Student: The target is a DsrE family protein from the FCB group: MNQDNKLAIVWTSADKEVAEKMVFMYAYNAAKFEWWDEINFIIWGPSSKLLSEDTDLQDYIKKMKEVGINIYACKACADMYKVSDKLSEIGIEVKYMGKPLTQYLQEDNKVITF

The starting binder is a nanobody: QGQLVESGGGLVQPGGSLRLSCADAGSIFSSYIVGWYRQAPGKERELVARILSDGRIIYADFVKGRFTISRDNAKSTLYLQMNSLKPEDTAMYYCAKRVRLGPANTITYWGQGTRVTVSA

Predicted structure:
Amino acid sequence: MNQDNKLAIVWTSADKEVAEKMVFMYAYNAAKFEWWDEINFIIWGPSSKLLSEDTDLQDYIKKMKEVGINIYACKACADMYKVSDKLSEIGIEVKYMGKPLTQYLQEDNKVITF
Amino acid sequence: QGQLVESGGGLVQPGGSLRLSCADAGSIFSSYIVGWYRQAPGKERELVARILSDGRIIYADFVKGRFTISRDNAKSTLYLQMNSLKPEDTAMYYCAKRVRLGPANTITYWGQGTRVTVSA
Repeated sequence: MNQDNKLAIVWTSADKEVAEKMVFMYAYNAAKFEWWDEINFIIWGPSSKLLSEDTDLQDYIKKMKEVGINIYACKACADMYKVSDKLSEIGIEVKYMGKPLTQYLQEDNKVITF
Repeated sequence: QGQLVESGGGLVQPGGSLRLSCADAGSIFSSYIVGWYRQAPGKERELVARILSDGRIIYADFVKGRFTISRDNAKSTLYLQMNSLKPEDTAMYYCAKRVRLGPANTITYWGQGTRVTVSA
């Protein structure tokens, strides 16, 4: 019997090395090689500010979207950092993520936080 | 392997439309993850669109608003409606069906492909 493999990644860290060498690299390759049927990538925390300021990471996010990763930023958090408009401008869906994350945790996503 | 047959490819002008079909003999289409992929000459195969077994659809970013994936479970047929075609959409298009055998153990069955050429 087939069942969808779904992953939710919550990226919180403001450490560029963690982003480039671990979080983005795993997400990108896992999507590209189809290790997961759906990947939901959630930007929540100081990562929101880091992404808004770093063009290398913004370019990486574009590549992640190209391989089919669903990418969201938490609106409440992005508003606290005053980066909601910037994140939307670079193509990230900014919305309230409390209920979606709760649904991932209560349903069939595997959830991991960095 | 062997049971997926794509059709509907061809030569079309920029801005044109094509509808690709993929027939899957003898299986319960709704139980599988199914999708369309493409491979241009000299490039790696890339995702175009995928339907999950719960019905959710994932599109690659480059196809937003132009392509629509759908399936007809009664006919075991997967479709890709391609509108507003561009020369960069020129590629061999493959239908795929994914079967999971266990944790980290997934087999993808590929069709033989149908060619789409977009040129003035």

Which site are we looking at?

Tutor: It takes in the target's N-terminal residues M1 to K6, helical K32, an acidic and aromatic stretch from E34 to E38, and K65 to G68, N70 and D108. Numbering is sequential along each chain, with no antibody scheme. All structures and outcomes here are computed, and none is measured.

Student: Does S31G, in the binder's CDR1, sacrifice binding strength?

Tutor: No, predicted strength is about the same. Glycine drops a hydroxyl and frees the backbone, but neither version docks reliably enough to assign contacts. The starting design remains our reference, the best so far.

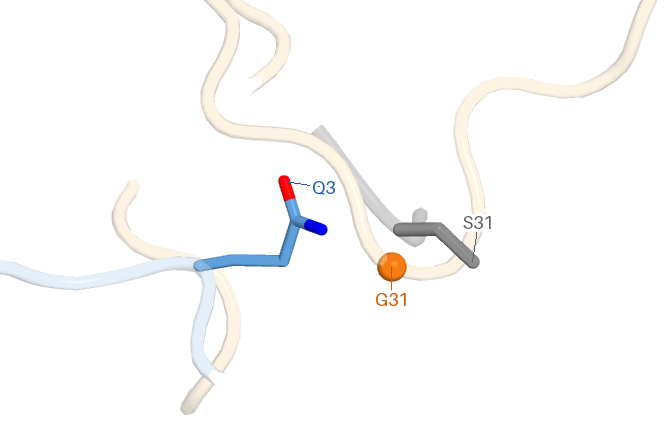
S31G is shown with target Q3, with the old side chain gray, the new residue orange and the target blue. These views use one predicted model apiece and draw its polar contacts as dashes; a bond that most other predictions lack is treated as absent in the text.

Student: Is binding better after T106I in CDR3, or not?

Tutor: Not better; it's predicted to be worse. Isoleucine keeps threonine's branching and loses its hydroxyl, but without a settled pose, contacts can't explain the decline.

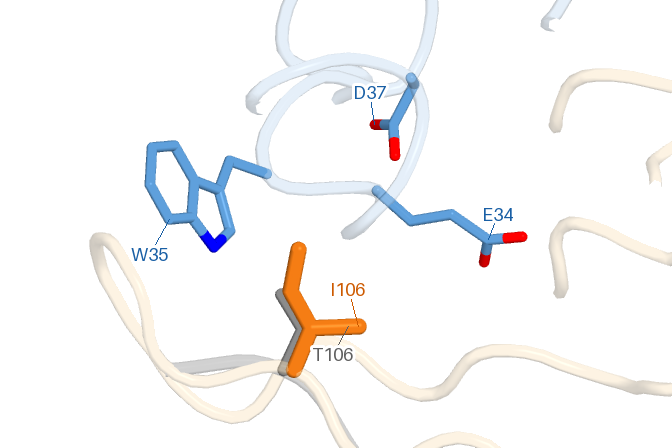
T106I is shown with target E34, W35 and D37.

Student: Which direction does affinity move with L52G in CDR2?

Tutor: Downward, in the prediction. A hydrophobic side chain disappears, though what it might touch is uncertain.

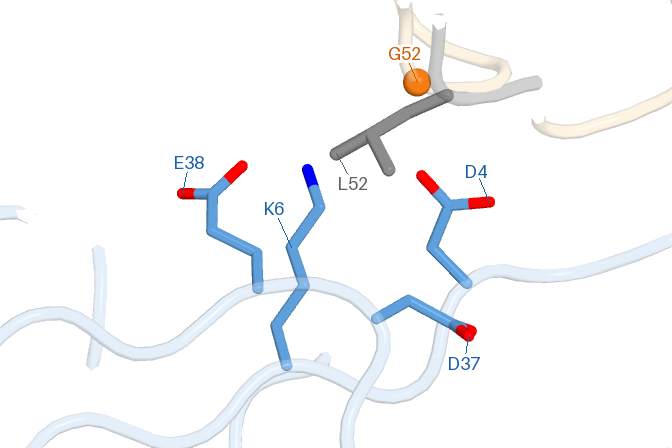
L52G is shown with target D4, K6, D37 and E38.

Student: What's the effect of S53R and I58Q, both in CDR2?

Tutor: Negative, as modelled. A small residue becomes long and positive, and a hydrophobic one turns polar. Placement stays unreliable, and neither mutation can be blamed alone.

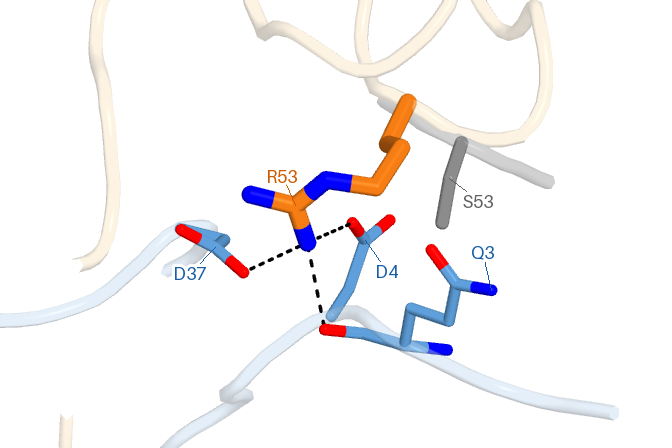
S53R is shown with target Q3, D4 and D37.

Student: Does I58R in CDR2, with R98Q and R100Y in CDR3, sacrifice strength?

Tutor: Yes, predicted strength is sacrificed. Positive charge leaves CDR3 and appears in CDR2, with no dependable contacts to show which change matters.

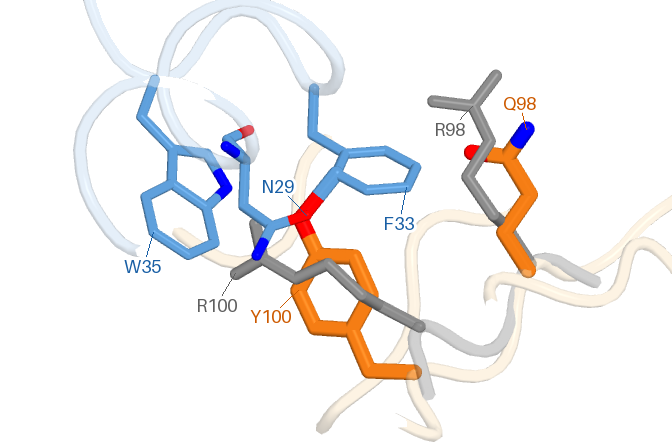
R100Y and R98Q appear with target N29, F33 and W35, the old binder overlaid on the new pose.

Student: Is binding better after L52V, I58A and R100I?

Tutor: No, it's predicted to be worse. The CDR2 side chains shrink and CDR3 trades a charge for hydrocarbon, while docking remains unresolved.

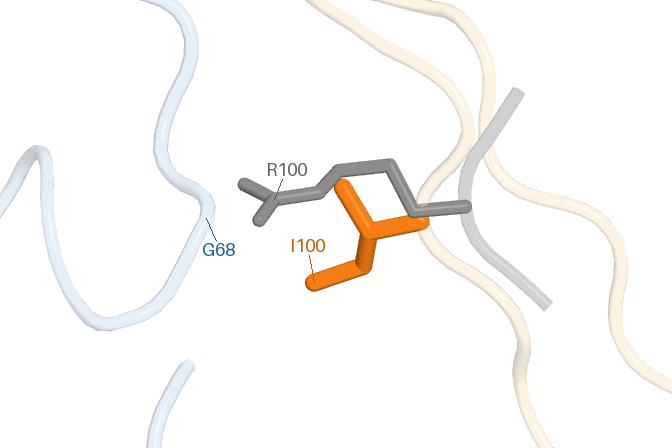
R100I appears with target G68, the old binder overlaid on the new pose.

Student: Which way does affinity move with S31Y and L52I?

Tutor: Predicted affinity stays about where it is. An aromatic ring in CDR1 and altered branching in CDR2 still give no clear pose.

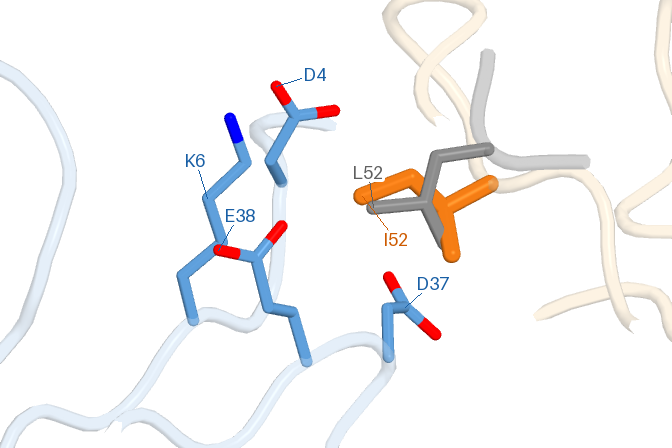
L52I is shown with target D4, K6, D37 and E38.

Student: What's the effect of I33L in CDR1, with R50S and D54N in CDR2?

Tutor: Negative, by prediction. This reshapes a hydrophobic residue and removes charges of both signs, but the placement is too uncertain to reveal a cause.

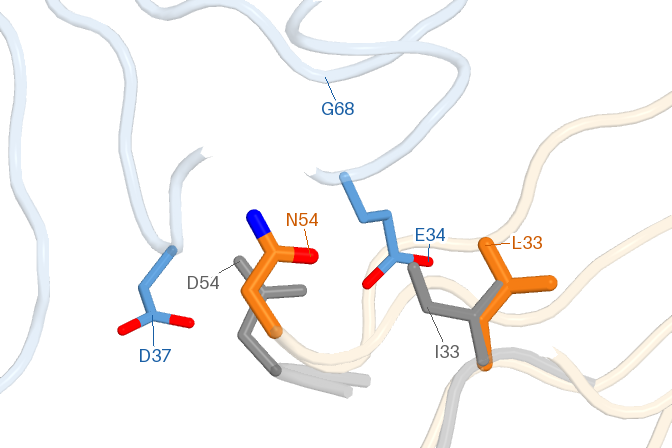
D54N and I33L appear with target E34, D37 and G68, the old binder overlaid on the new pose.

Student: Does R100Y alone sacrifice strength?

Tutor: Yes, computed strength falls. Tyrosine seems a poor substitute for the flexible, positive arginine, though no trustworthy contacts show why. The starting design is still the reference.

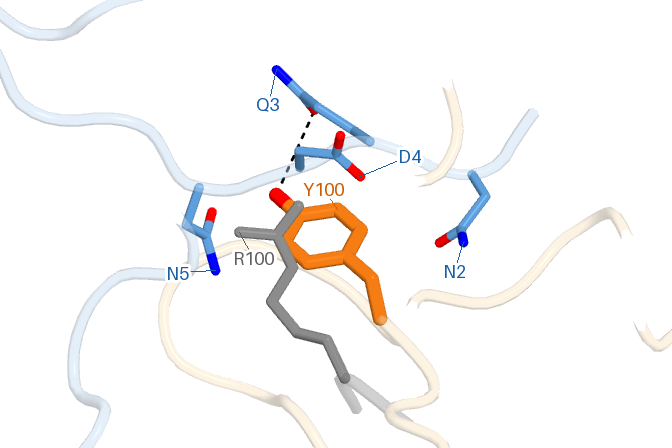
R100Y is shown with target N2, Q3, D4 and N5.

Student: Is binding better after I33P in CDR1 and D54H in CDR2, or not?

Tutor: Far better in the prediction, and this design becomes the reference. A defined pose now emerges. Binder P33 rests against target Q3, D4 and D37, while binder H54 lies against target N2 and hydrogen-bonds to it.

Proline restricts the backbone and may hold CDR1 in a shape that fits, while histidine removes a negative charge near an acidic surface. The mutations arrive together, so neither gets sole credit.

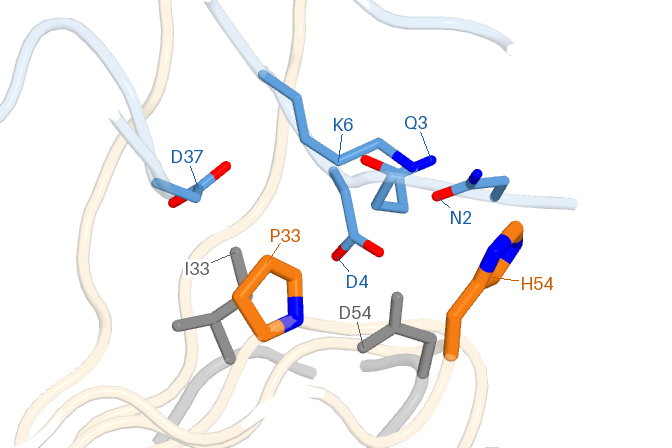
I33P and D54H are shown with target N2, Q3, D4, K6 and D37.

Student: Which direction does affinity move with R56K in CDR2?

Tutor: Nowhere much, as modelled, so the reference keeps arginine. Both side chains lie against target E38, form a salt bridge with it and hydrogen-bond to target N40. Lysine loses the hydrogen bond to target Y72, which suggests that bond is dispensable.

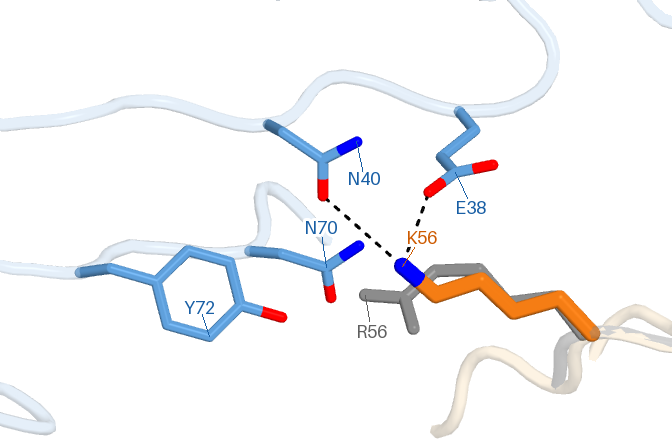
R56K is shown with target E38, N40, N70 and Y72.

Student: What's the effect of R98K in CDR3?

Tutor: Negative, in the prediction, so R98 stays. It forms salt bridges with target E34 and D37 and hydrogen-bonds to the E34 backbone. Lysine keeps the backbone bond and the D37 bridge, but loses the E34 bridge and the close fit against D37. Arginine's broad guanidinium group probably spans these acids better than lysine's compact amine.

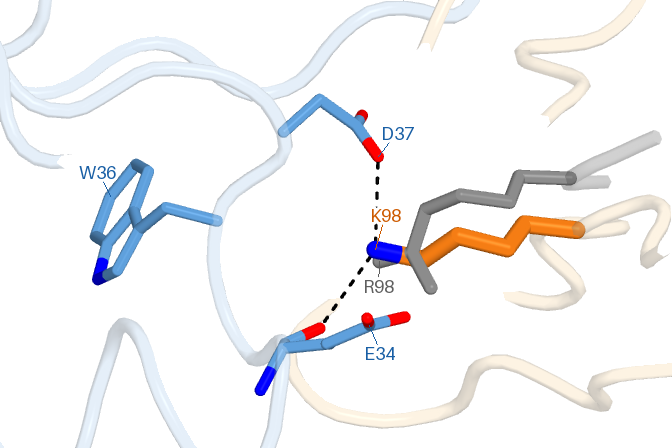
R98K is shown with target E34, W36 and D37.

Student: Do H54D and R56K in CDR2, with N105D in CDR3, sacrifice strength?

Tutor: No, predicted strength improves, and this is the new reference. Binder position 54 returns to its original aspartate, exchanging its contacts with target N2 for a salt bridge to K6 and a backbone hydrogen bond to D4, despite D4's like charge. Binder K56 still engages target E38 but lacks arginine's hydrogen bonds to N40 and Y72. Binder position 105 has no lasting target contact before or after.

The K6 bridge is a plausible contributor, since R56K alone changes little, but an indirect effect of N105D can't be excluded.

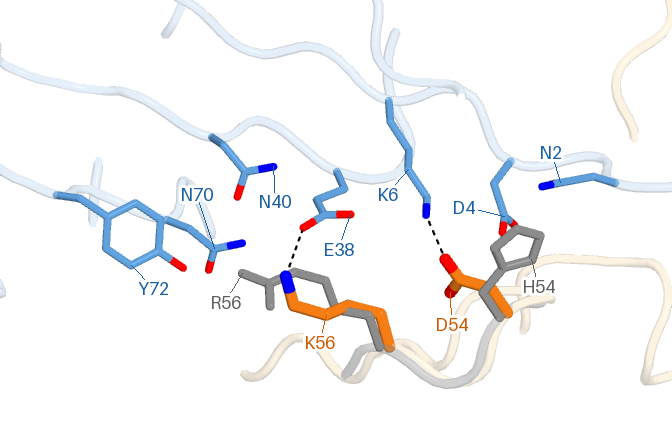
R56K and H54D are shown with target N2, D4, K6, E38, N40, N70 and Y72.

Student: Is binding better after Y32V, I58V and R98K, one in each CDR?

Tutor: No, it's predicted to be far worse, and the reference stands. Binder Y32 sits against target Q3, which valine only grazes. Binder I58 rests on target E38, whereas V58 merely brushes D37 and G68. Lysine at 98 again loses the salt bridge to target E34.

Elsewhere, binder P33 loses its fit against target Q3, binder L52 its fit against target E38, and binder T106 its hydrogen bond to target N5. The smaller side chains may together loosen the whole interface.

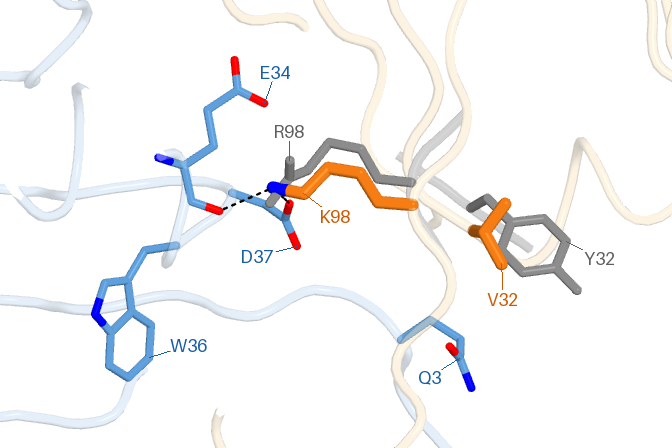
R98K and Y32V are shown with target Q3, E34, W36 and D37.

Student: Which way does affinity move with A104L in CDR3?

Tutor: Upward, as computed, making this design the reference. Alanine has no persistent target contact, while leucine reaches target W35. Covering part of that aromatic ring with a hydrophobic side chain probably outweighs the accompanying losses: binder P33's contact with target D4, and binder T106's hydrogen bond to target N5.

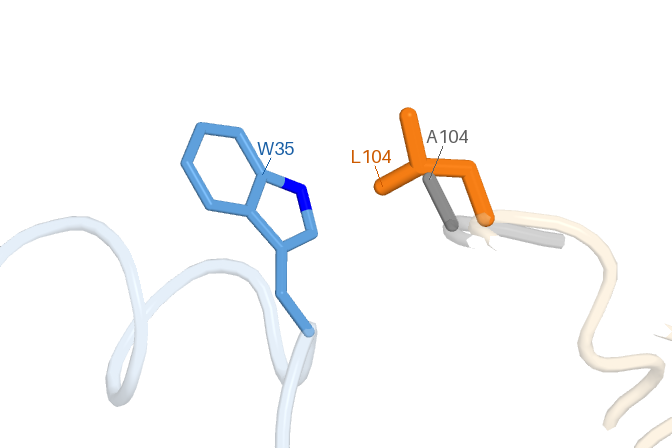
A104L is shown with target W35.

Student: What's the effect of Y32N in CDR1?

Tutor: Negative, by prediction, so tyrosine stays. It lies against target Q3, which asparagine scarcely reaches. Valine falls short in the same way, suggesting that this contact depends on the ring's reach and broad surface.

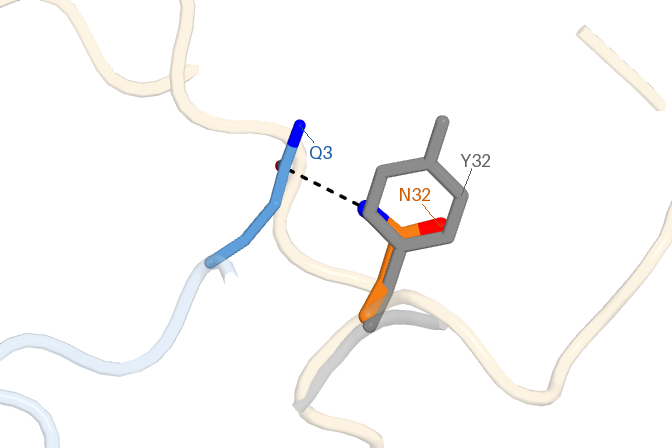
Y32N is shown with target Q3.

Student: Which design is best overall?

Tutor: The one carrying I33P, R56K, A104L and N105D. It has a confidently modelled interface and is predicted to bind far better than the start: QGQLVESGGGLVQPGGSLRLSCADAGSIFSSYPVGWYRQAPGKERELVARILSDGKIIYADFVKGRFTISRDNAKSTLYLQMNSLKPEDTAMYYCAKRVRLGPLDTITYWGQGTRVTVSA

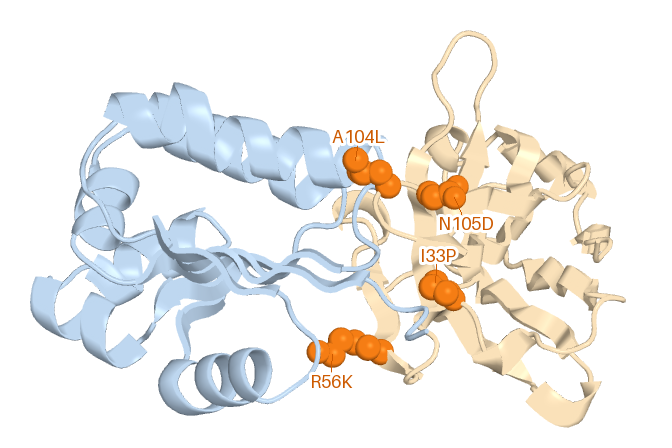
The whole final complex shows the target in pale blue, the binder in pale orange and side chains differing from the start as orange spheres.

Student: What does this target want from a binder?

Tutor: The predictions favor positive side chains facing its acidic stretch. Binder R98 bridges target E34 and D37, binder R50 pairs with target E34, and either lysine or arginine at binder position 56 meets target E38. The target's lysines take acidic partners, with binder D54 at K6 and framework E44 at K32. Framework Y37 also hydrogen-bonds to target E34, though these framework roles are untested by mutation.

Around those charges, the predictions favor a close fit: tyrosine at binder position 32 against target Q3, proline at 33 against target Q3 and D37, and leucine at 104 against target W35. Proline is never tested alone, but the gain survives reversal of its companion mutation. Hydrophobic binder L52 and I58 both lie against target E38, while binder S53 and R100 hydrogen-bond to the target's N-terminal segment.

They disfavor lysine at binder position 98, tyrosine at 100, glycine at 52, isoleucine at 106, and short side chains in place of the ring at 32.